Antibody Fv variants against a copper amine oxidase N-terminal domain-containing protein

The target was a copper amine oxidase N-terminal domain-containing protein from Paenibacillus: MNGNKLSVSSEPLIYQNTNLVPLREIAEGLGATLNYDNNSGTIGVTKGNSKMTLTIGSKIVFYNGSSETVSAAPKVIKGVTYVPAQVFARGLGAGIELDSIITL

The starting Fv, numbered sequentially along each chain (H: heavy, L: light; target residues have no prefix): VH: EVQLVESGGGVVQPGGSLRLSCVASGFTFSNFEMNWVRQAPGKGLEWVAFVTIDDGITYYAESVRGRFTISRDDSKNTVFLQMDSLRPEDTAIYYCAKPTYEEVDSRVSPYLAHWGQGTLVTVSS VL: QSALTQPASVSGSPGQSITISCTGTTSDIGDYDYVSWYQQHPGKAPKAIIFDNHLRSSGISNRFSGSKFGNTASLTISGLQAEDEADYYCAADRDGDTWLFGGGTKVTVL

The two are predicted to dock like this:
């Protein structure tokens, strides 16, 4: 589990029976970098040797050439990209508890 | 070049059915959500339907919910609109539209970047 | 279905500037909502001209500018030309899965 607590400015929300969390705030707090490809509609998230690729509106997430079907598709709401928290565990090797993300 | 070509419009009687198609090219179709937007003669634009990439989620305007079904076939780069129980008020030009998500600073801004030329549906006796 | 509010028509003489308003509720067009604008000539498909409240789409003349202040977005056309005579629509997405359009504004060049 990543030992650092993250403070997020955007509240989690429920979509498709899934708690979604803000991608940028959490990924950057975990030391990852993001690359939005506006033409392909994909989001690359990289930390060290770990890479994941998300597509807004698709439940299919790629992890270094393998894939997973997640419970909800990435979604943009009011300028913020939201994703299922599960992508961070597999994609970046981080354990994330929703209440741990919010606590001071 | 992004292209969207609608087809399948025509004249039908009330209660009839039509299936519209929109064939896409010039982009990775399987990476984009798709929309149908209609325009009745002499009227404004009305959003009709939305489909996500994996066919898991669809949304409809209240005026068409339960009568229209949006679907997609990524192997054919095509989005469909099945229109059943058609009414005279469904008479319109039907456009398919492709969104784009632009990152501006730290935010993401969506808009309907590309539109087809439309296909006319006329529902009359 | 509710719409964003636009004036039905706006007119101007060649070379003048005109402004089209687009007003909605805070939930539809508030501080964190981003407006796009579409131009539609008669018999043609809509064309995106402005996104993110103020950024021009590729190939759009700098005579077109956009802004948003409170719950009102504005499209300004400076140096009005005959080819600007068209219908103009504002739009915003609602929660990333639906779209809300304005009622449209007919621009007439006198």

All structures and outcomes here were computed by a prediction model, and real binding may differ.

The first variant combined H:Y59T with L:G96S and was predicted to be harmful relative to the starting design. H:Tyr59 in CDR-H2 had grazed target Tyr15, which the shorter threonine no longer steadily reached. In CDR-L3, the serine turned a faint contact with Val76 into packing and a hydrogen bond to its backbone. H:Asp54 also traded contact with Lys59 for a hydrogen bond to Ser58. The added bonds were not enough, and neither mutation could be singled out.

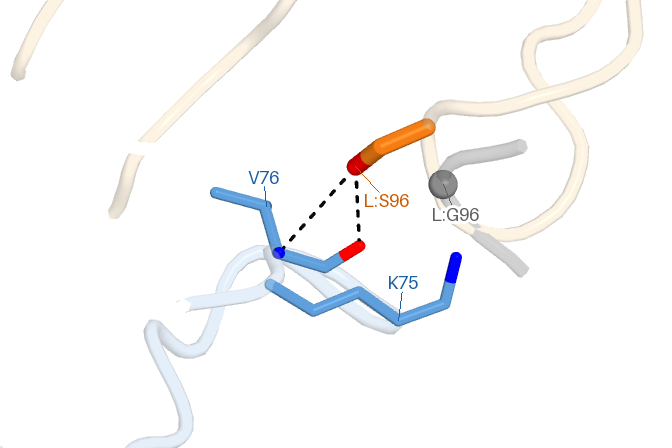
L:G96S beside target Lys75 and Val76, with the old side chain in gray, the new one in orange and target residues in blue. Only one of the repeated predictions is pictured each time, with dashes for its possible hydrogen bonds; the text goes by what most predictions agree on, which may be fewer bonds.

H:T100D with H:V108K, both in CDR-H3, was predicted to be very harmful. The model could no longer place the antibody reliably. H:Thr100 had only skimmed Asn38, but H:Val108 had rested against Tyr36 and Val76 while its backbone bonded to Gly79. A long, charged lysine probably suited that hydrophobic patch poorly, although the aspartate may have contributed.

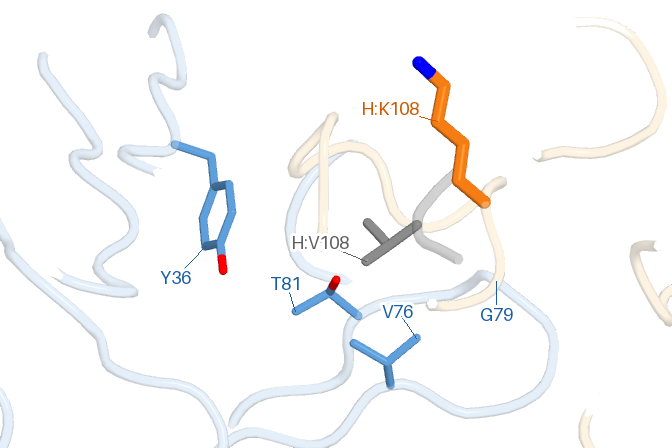
H:V108K with target Tyr36, Val76, Gly79 and Thr81.

The prediction for H:E102L alone was also severely harmful. This CDR-H3 glutamate had hydrogen-bonded to Asn38, whereas leucine could only lie against it. A new bond from H:Tyr59 to Tyr15 did not compensate. A nonpolar side chain may be unwelcome beside this polar loop, but the contacts hardly explained so large an effect.

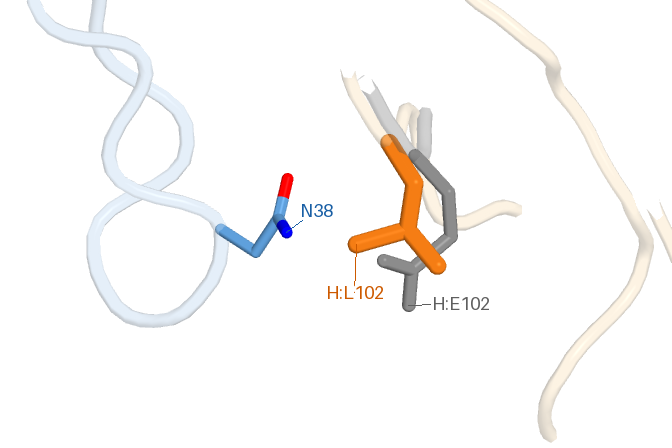
H:E102L next to target Asn38.

Pairing H:I53S with H:Y59M in CDR-H2 was predicted to be highly harmful, and no dependable binding arrangement emerged. H:Ile53 had covered Gly57 and Ser58 and formed a backbone hydrogen bond with Gly57. Small, polar serine may have offered too little surface or support there, but the marginal Tyr15 contact of H:Tyr59 was at stake too.

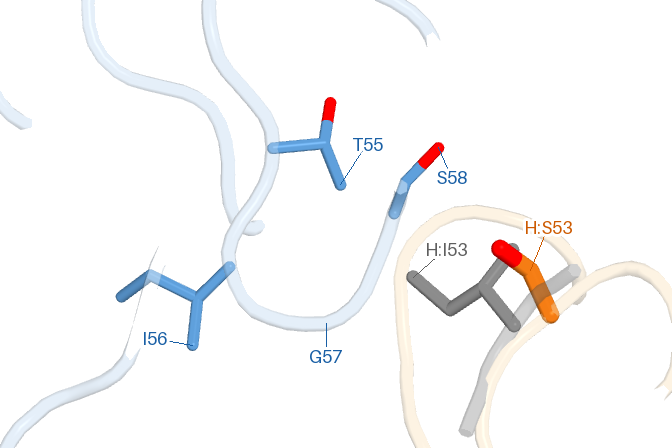
H:I53S, laid onto the earlier design's pose, near target Thr55, Ile56, Gly57 and Ser58.

L:S27G and L:Y32Q in CDR-L1 were together predicted to be harmful. Both loosened the hold on Lys78: glycine lost the serine's slight contact, and glutamine only brushed the lysine that L:Tyr32 had leaned on. An aromatic ring can support a lysine's hydrocarbon chain, which flexible glutamine probably did less well. H:Asp54 again shifted from Lys59 to Ser58.

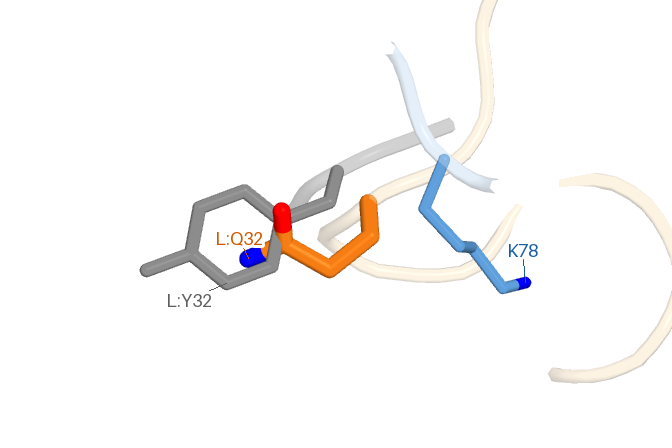
L:Y32Q beside target Lys78.

A variant carrying H:F32L and H:Y59W came out as harmful in the prediction. H:Phe32 in CDR-H1 had lain over Ser40 and Gly41, but leucine made no lasting contact, and neighbouring H:Asn31 slipped off Thr55. Tryptophan got no firmer hold on Tyr15 than tyrosine had. Losing a flat ring over the exposed loop backbone seemed the likelier cause, though it was not tested alone.

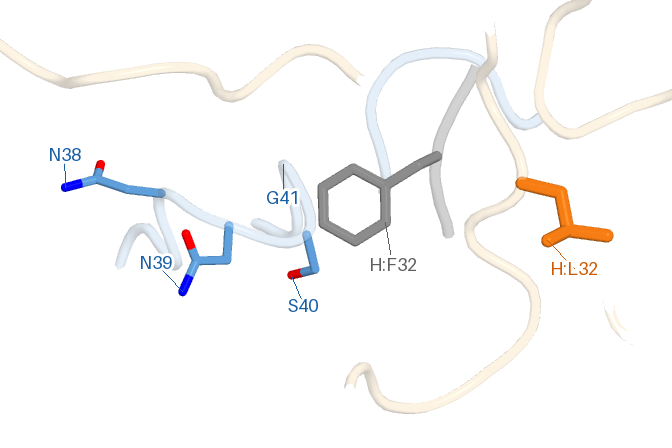
H:F32L at the target loop from Asn38 to Gly41.

On its own, L:Y32V was predicted to be harmful. Valine still touched Lys78, H:Ser106 gained contact with Arg24, and H:Asp54 made the same shift to Ser58. As with glutamine, the result suggested that this position needed the tyrosine's broad ring, and that simply reaching the lysine was insufficient.

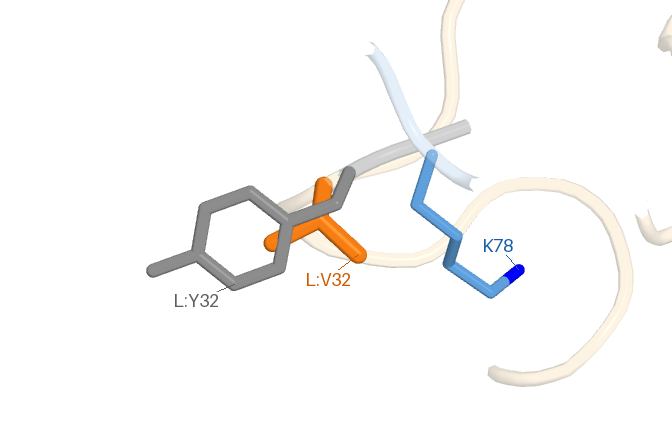
L:Y32V against target Lys78.

L:Y34F was predicted to be helpful, and this variant became the current lead. The CDR-L1 tyrosine had been at the fringe of Lys78 and Gly79, while phenylalanine settled against both. Removing the hydroxyl presumably let the ring sit closer without burying a polar group.

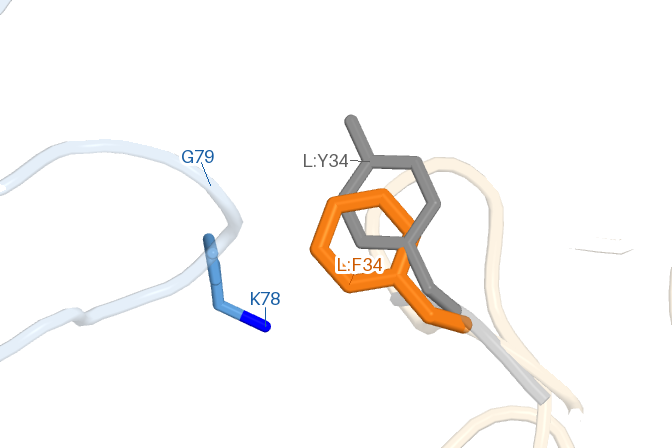
L:Y34F with target Lys78 and Gly79.

Adding H:D55S and H:S106A to the current lead was predicted to be very harmful, leaving the placement of the antibody uncertain. H:Asp55 in CDR-H2 had sat against Lys59, while H:Ser106 in CDR-H3 had only skirted Arg24 and Gly79. Removing a negative charge beside a lysine was a plausible cause, though both side chains could also have helped shape their loops.

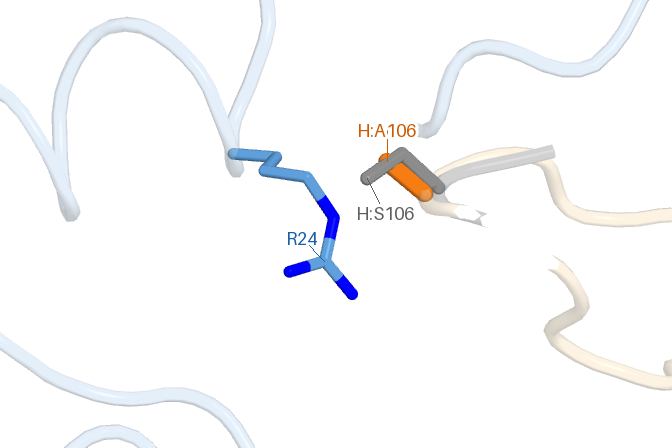
H:S106A near target Arg24.

With L:D97N as its partner instead, H:S106A gave a variant predicted to be harmful. Alanine kept the serine's faint contacts and the complex held together, which pointed to H:D55S, alone or in combination, in the previous collapse. In CDR-L3, neutral asparagine reduced the salt bridge with Lys75 to a hydrogen bond, a likely cost. L:Asp95 left Ile77 and bonded to Lys75 through its backbone, and new heavy-chain contacts with Gly57 and Tyr15 did not make up the difference.

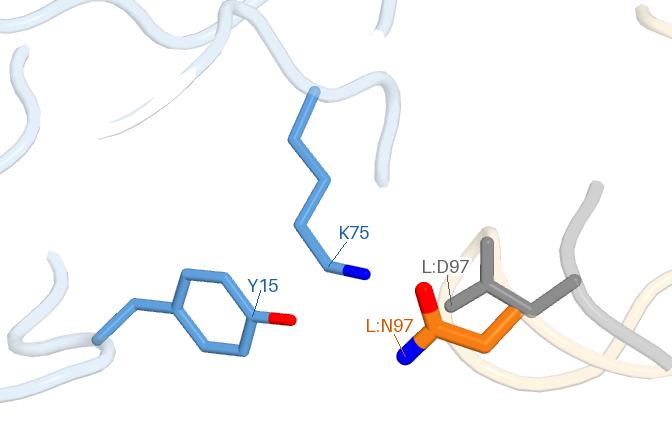
L:D97N with target Tyr15 and Lys75.

For H:V108A with L:Y32G, the predicted effect was severely harmful, and the model settled on no convincing complex. The pair stripped away both the valine's bulk against Tyr36 and Val76 and the ring beside Lys78. Either loss could have mattered, and each agreed with earlier replacements at these positions.

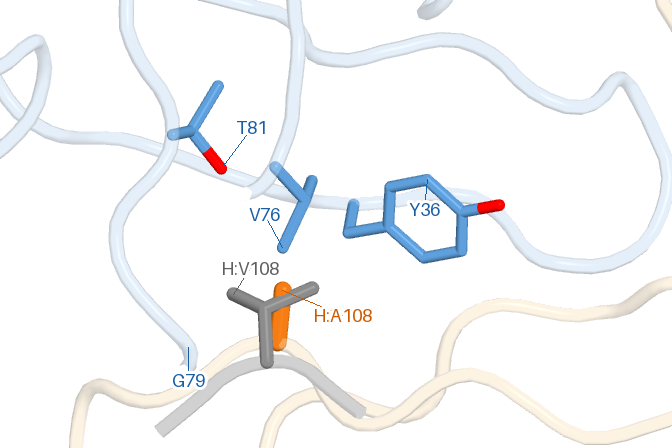
H:V108A with target Tyr36, Val76, Gly79 and Thr81.

Two leucines in CDR-H1, H:N31L and H:F32L, were predicted to be highly harmful. H:Asn31 had hydrogen-bonded to the Ser40 backbone and touched Thr55, and H:Phe32 had covered Ser40 and Gly41. The leucines reached only Ser40. CDR-H3 rearranged its contacts around Asn38 and Gly41, and L:Asp95 lost Ile77. This loop appeared to prefer a hydrogen-bond donor and a ring over aliphatic side chains.

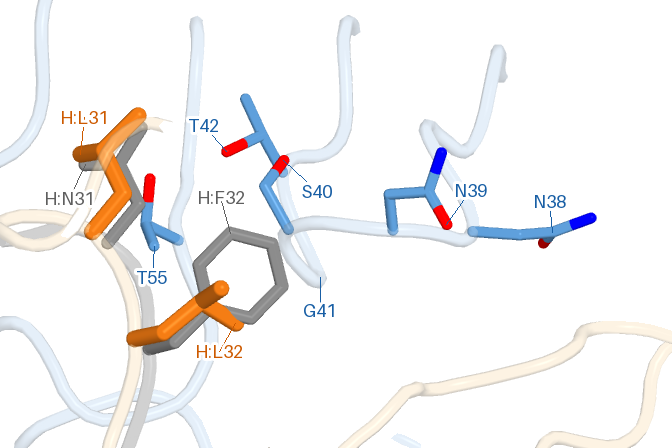
H:N31L and H:F32L beside target Asn38 to Thr42 and Thr55.

The combination of H:I53P and H:T100N was predicted to be helpful and was carried into the current lead alongside L:Y34F. Proline kept the contact with Gly57 but gave up Ser58, and asparagine lay against Asn38 as threonine had. The gains appeared in CDR-H1, where H:Gly26 and H:Thr28 formed backbone hydrogen bonds with Asn39 and H:Phe27 moved against it. Unlike serine, proline may have stiffened CDR-H2 and improved the overall seating, but the credit could not be divided.

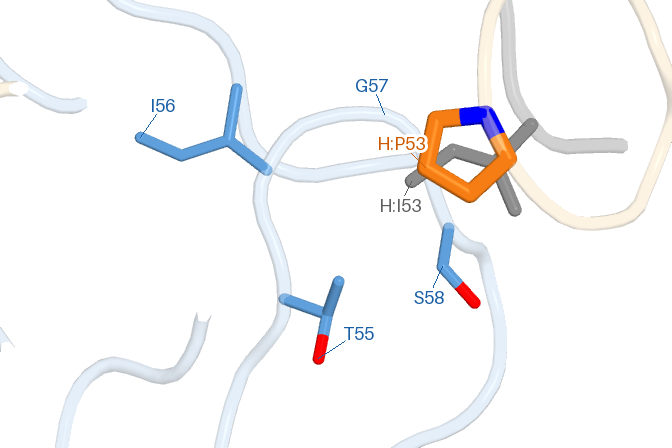
H:I53P near target Thr55, Ile56, Gly57 and Ser58.

H:E103D with H:D105G was predicted to be helpful, and both joined the current lead. H:Glu103 had by then touched Tyr36 without its original salt bridge to Arg24, and the shorter aspartate made both contacts. H:Asp105 had no stable partner, whereas the glycine backbone hydrogen-bonded to Arg24. Glycine's flexibility and the shorter acid may together have fitted CDR-H3 around the arginine. H:Glu102 lost its bond to Asn38, so that bond alone probably did not explain the earlier leucine result.

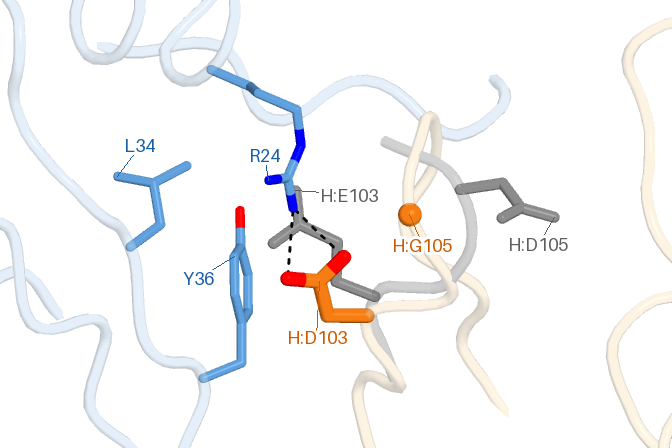
H:E103D and H:D105G with target Arg24, Leu34 and Tyr36.

Introducing H:T52Q and H:N100R was predicted to be harmful. Glutamine in CDR-H2 still met Gly57 and arginine still met Asn38, as their predecessors had. However, H:Phe27 lost Asn39, and H:Lys98 lost a hydrogen bond to the Asn38 backbone. One or both longer side chains may have nudged the heavy chain away from that loop.

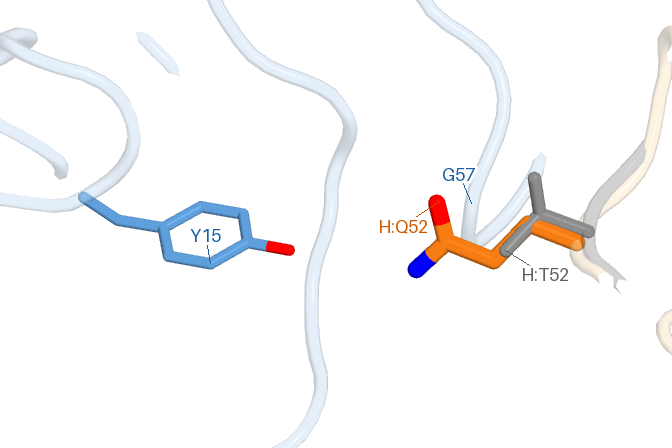
H:T52Q with target Tyr15 and Gly57.

H:Y59R with L:D95G was predicted to be harmless but no improvement, so the current lead stayed. Arginine replaced a faint Tyr15 contact with a positive charge close to Lys75. Glycine gave up the aspartate's contact with Ile77 and salt bridge to Lys78, gaining a backbone hydrogen bond to Lys75, while H:Gly105 lost its bond to Arg24. The contacts did not explain why these changes cost so little.

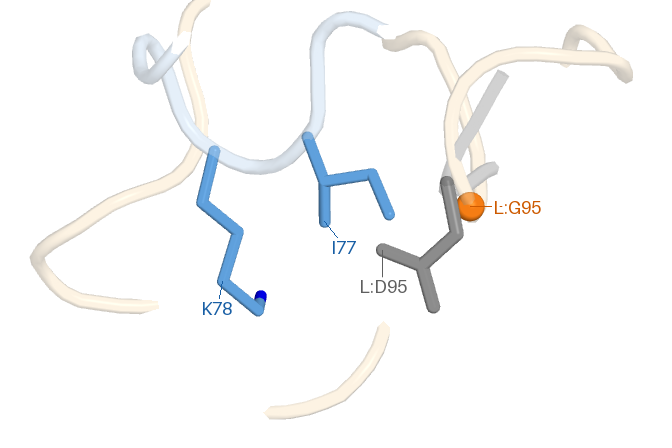
L:D95G beside target Ile77 and Lys78.

The best design overall carried H:I53P, H:T100N, H:E103D, H:D105G and L:Y34F. It had a confidently modelled interface and was predicted to be far better than the start: VH: EVQLVESGGGVVQPGGSLRLSCVASGFTFSNFEMNWVRQAPGKGLEWVAFVTPDDGITYYAESVRGRFTISRDDSKNTVFLQMDSLRPEDTAIYYCAKPNYEDVGSRVSPYLAHWGQGTLVTVSS VL: QSALTQPASVSGSPGQSITISCTGTTSDIGDYDFVSWYQQHPGKAPKAIIFDNHLRSSGISNRFSGSKFGNTASLTISGLQAEDEADYYCAADRDGDTWLFGGGTKVTVL

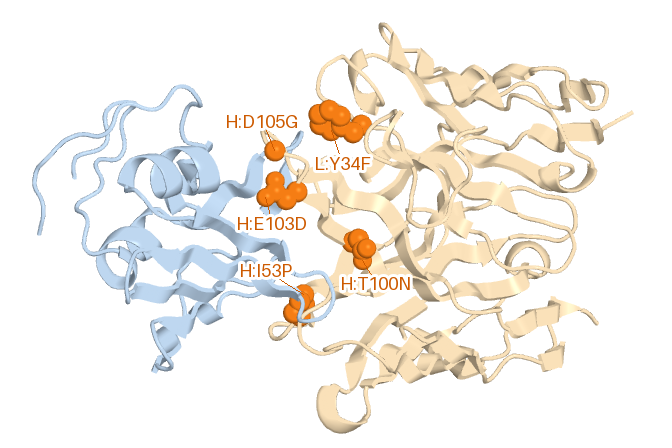
The whole final complex, with the target in pale blue, the binder in pale orange and side chains that differ from the start as orange spheres.

Against this target, the predictions favored a medium-sized hydrophobic side chain, H:Val108, on Tyr36 and Val76, with H:Tyr101 nearby on Ile56 and Val76. Around Lys78 they favored rings, L:Tyr32 and L:Phe34. The best design met the target's basic residues with acids: H:Asp103 at Arg24, supported by the H:Gly105 backbone, L:Asp97 at Lys75, and L:Asp33 and L:Asp95 at Lys78, although L:Asp95 seemed dispensable. The Asn38 to Gly41 loop was best served by backbone hydrogen bonds, the ring of H:Phe32 and small neutral polar residues such as H:Asn31 and H:Asn100. Compact H:Thr52 and H:Pro53 suited Gly57.

The predictions argued most directly against leucine at H:102 and the loss of the L:Tyr32 ring. With less certainty, because the mutations came in pairs, they disfavored leucines at H:31 and H:32, charge at H:100, a charged or smaller residue at H:108, serine at H:53, and neutralizing H:Asp55 or L:Asp97.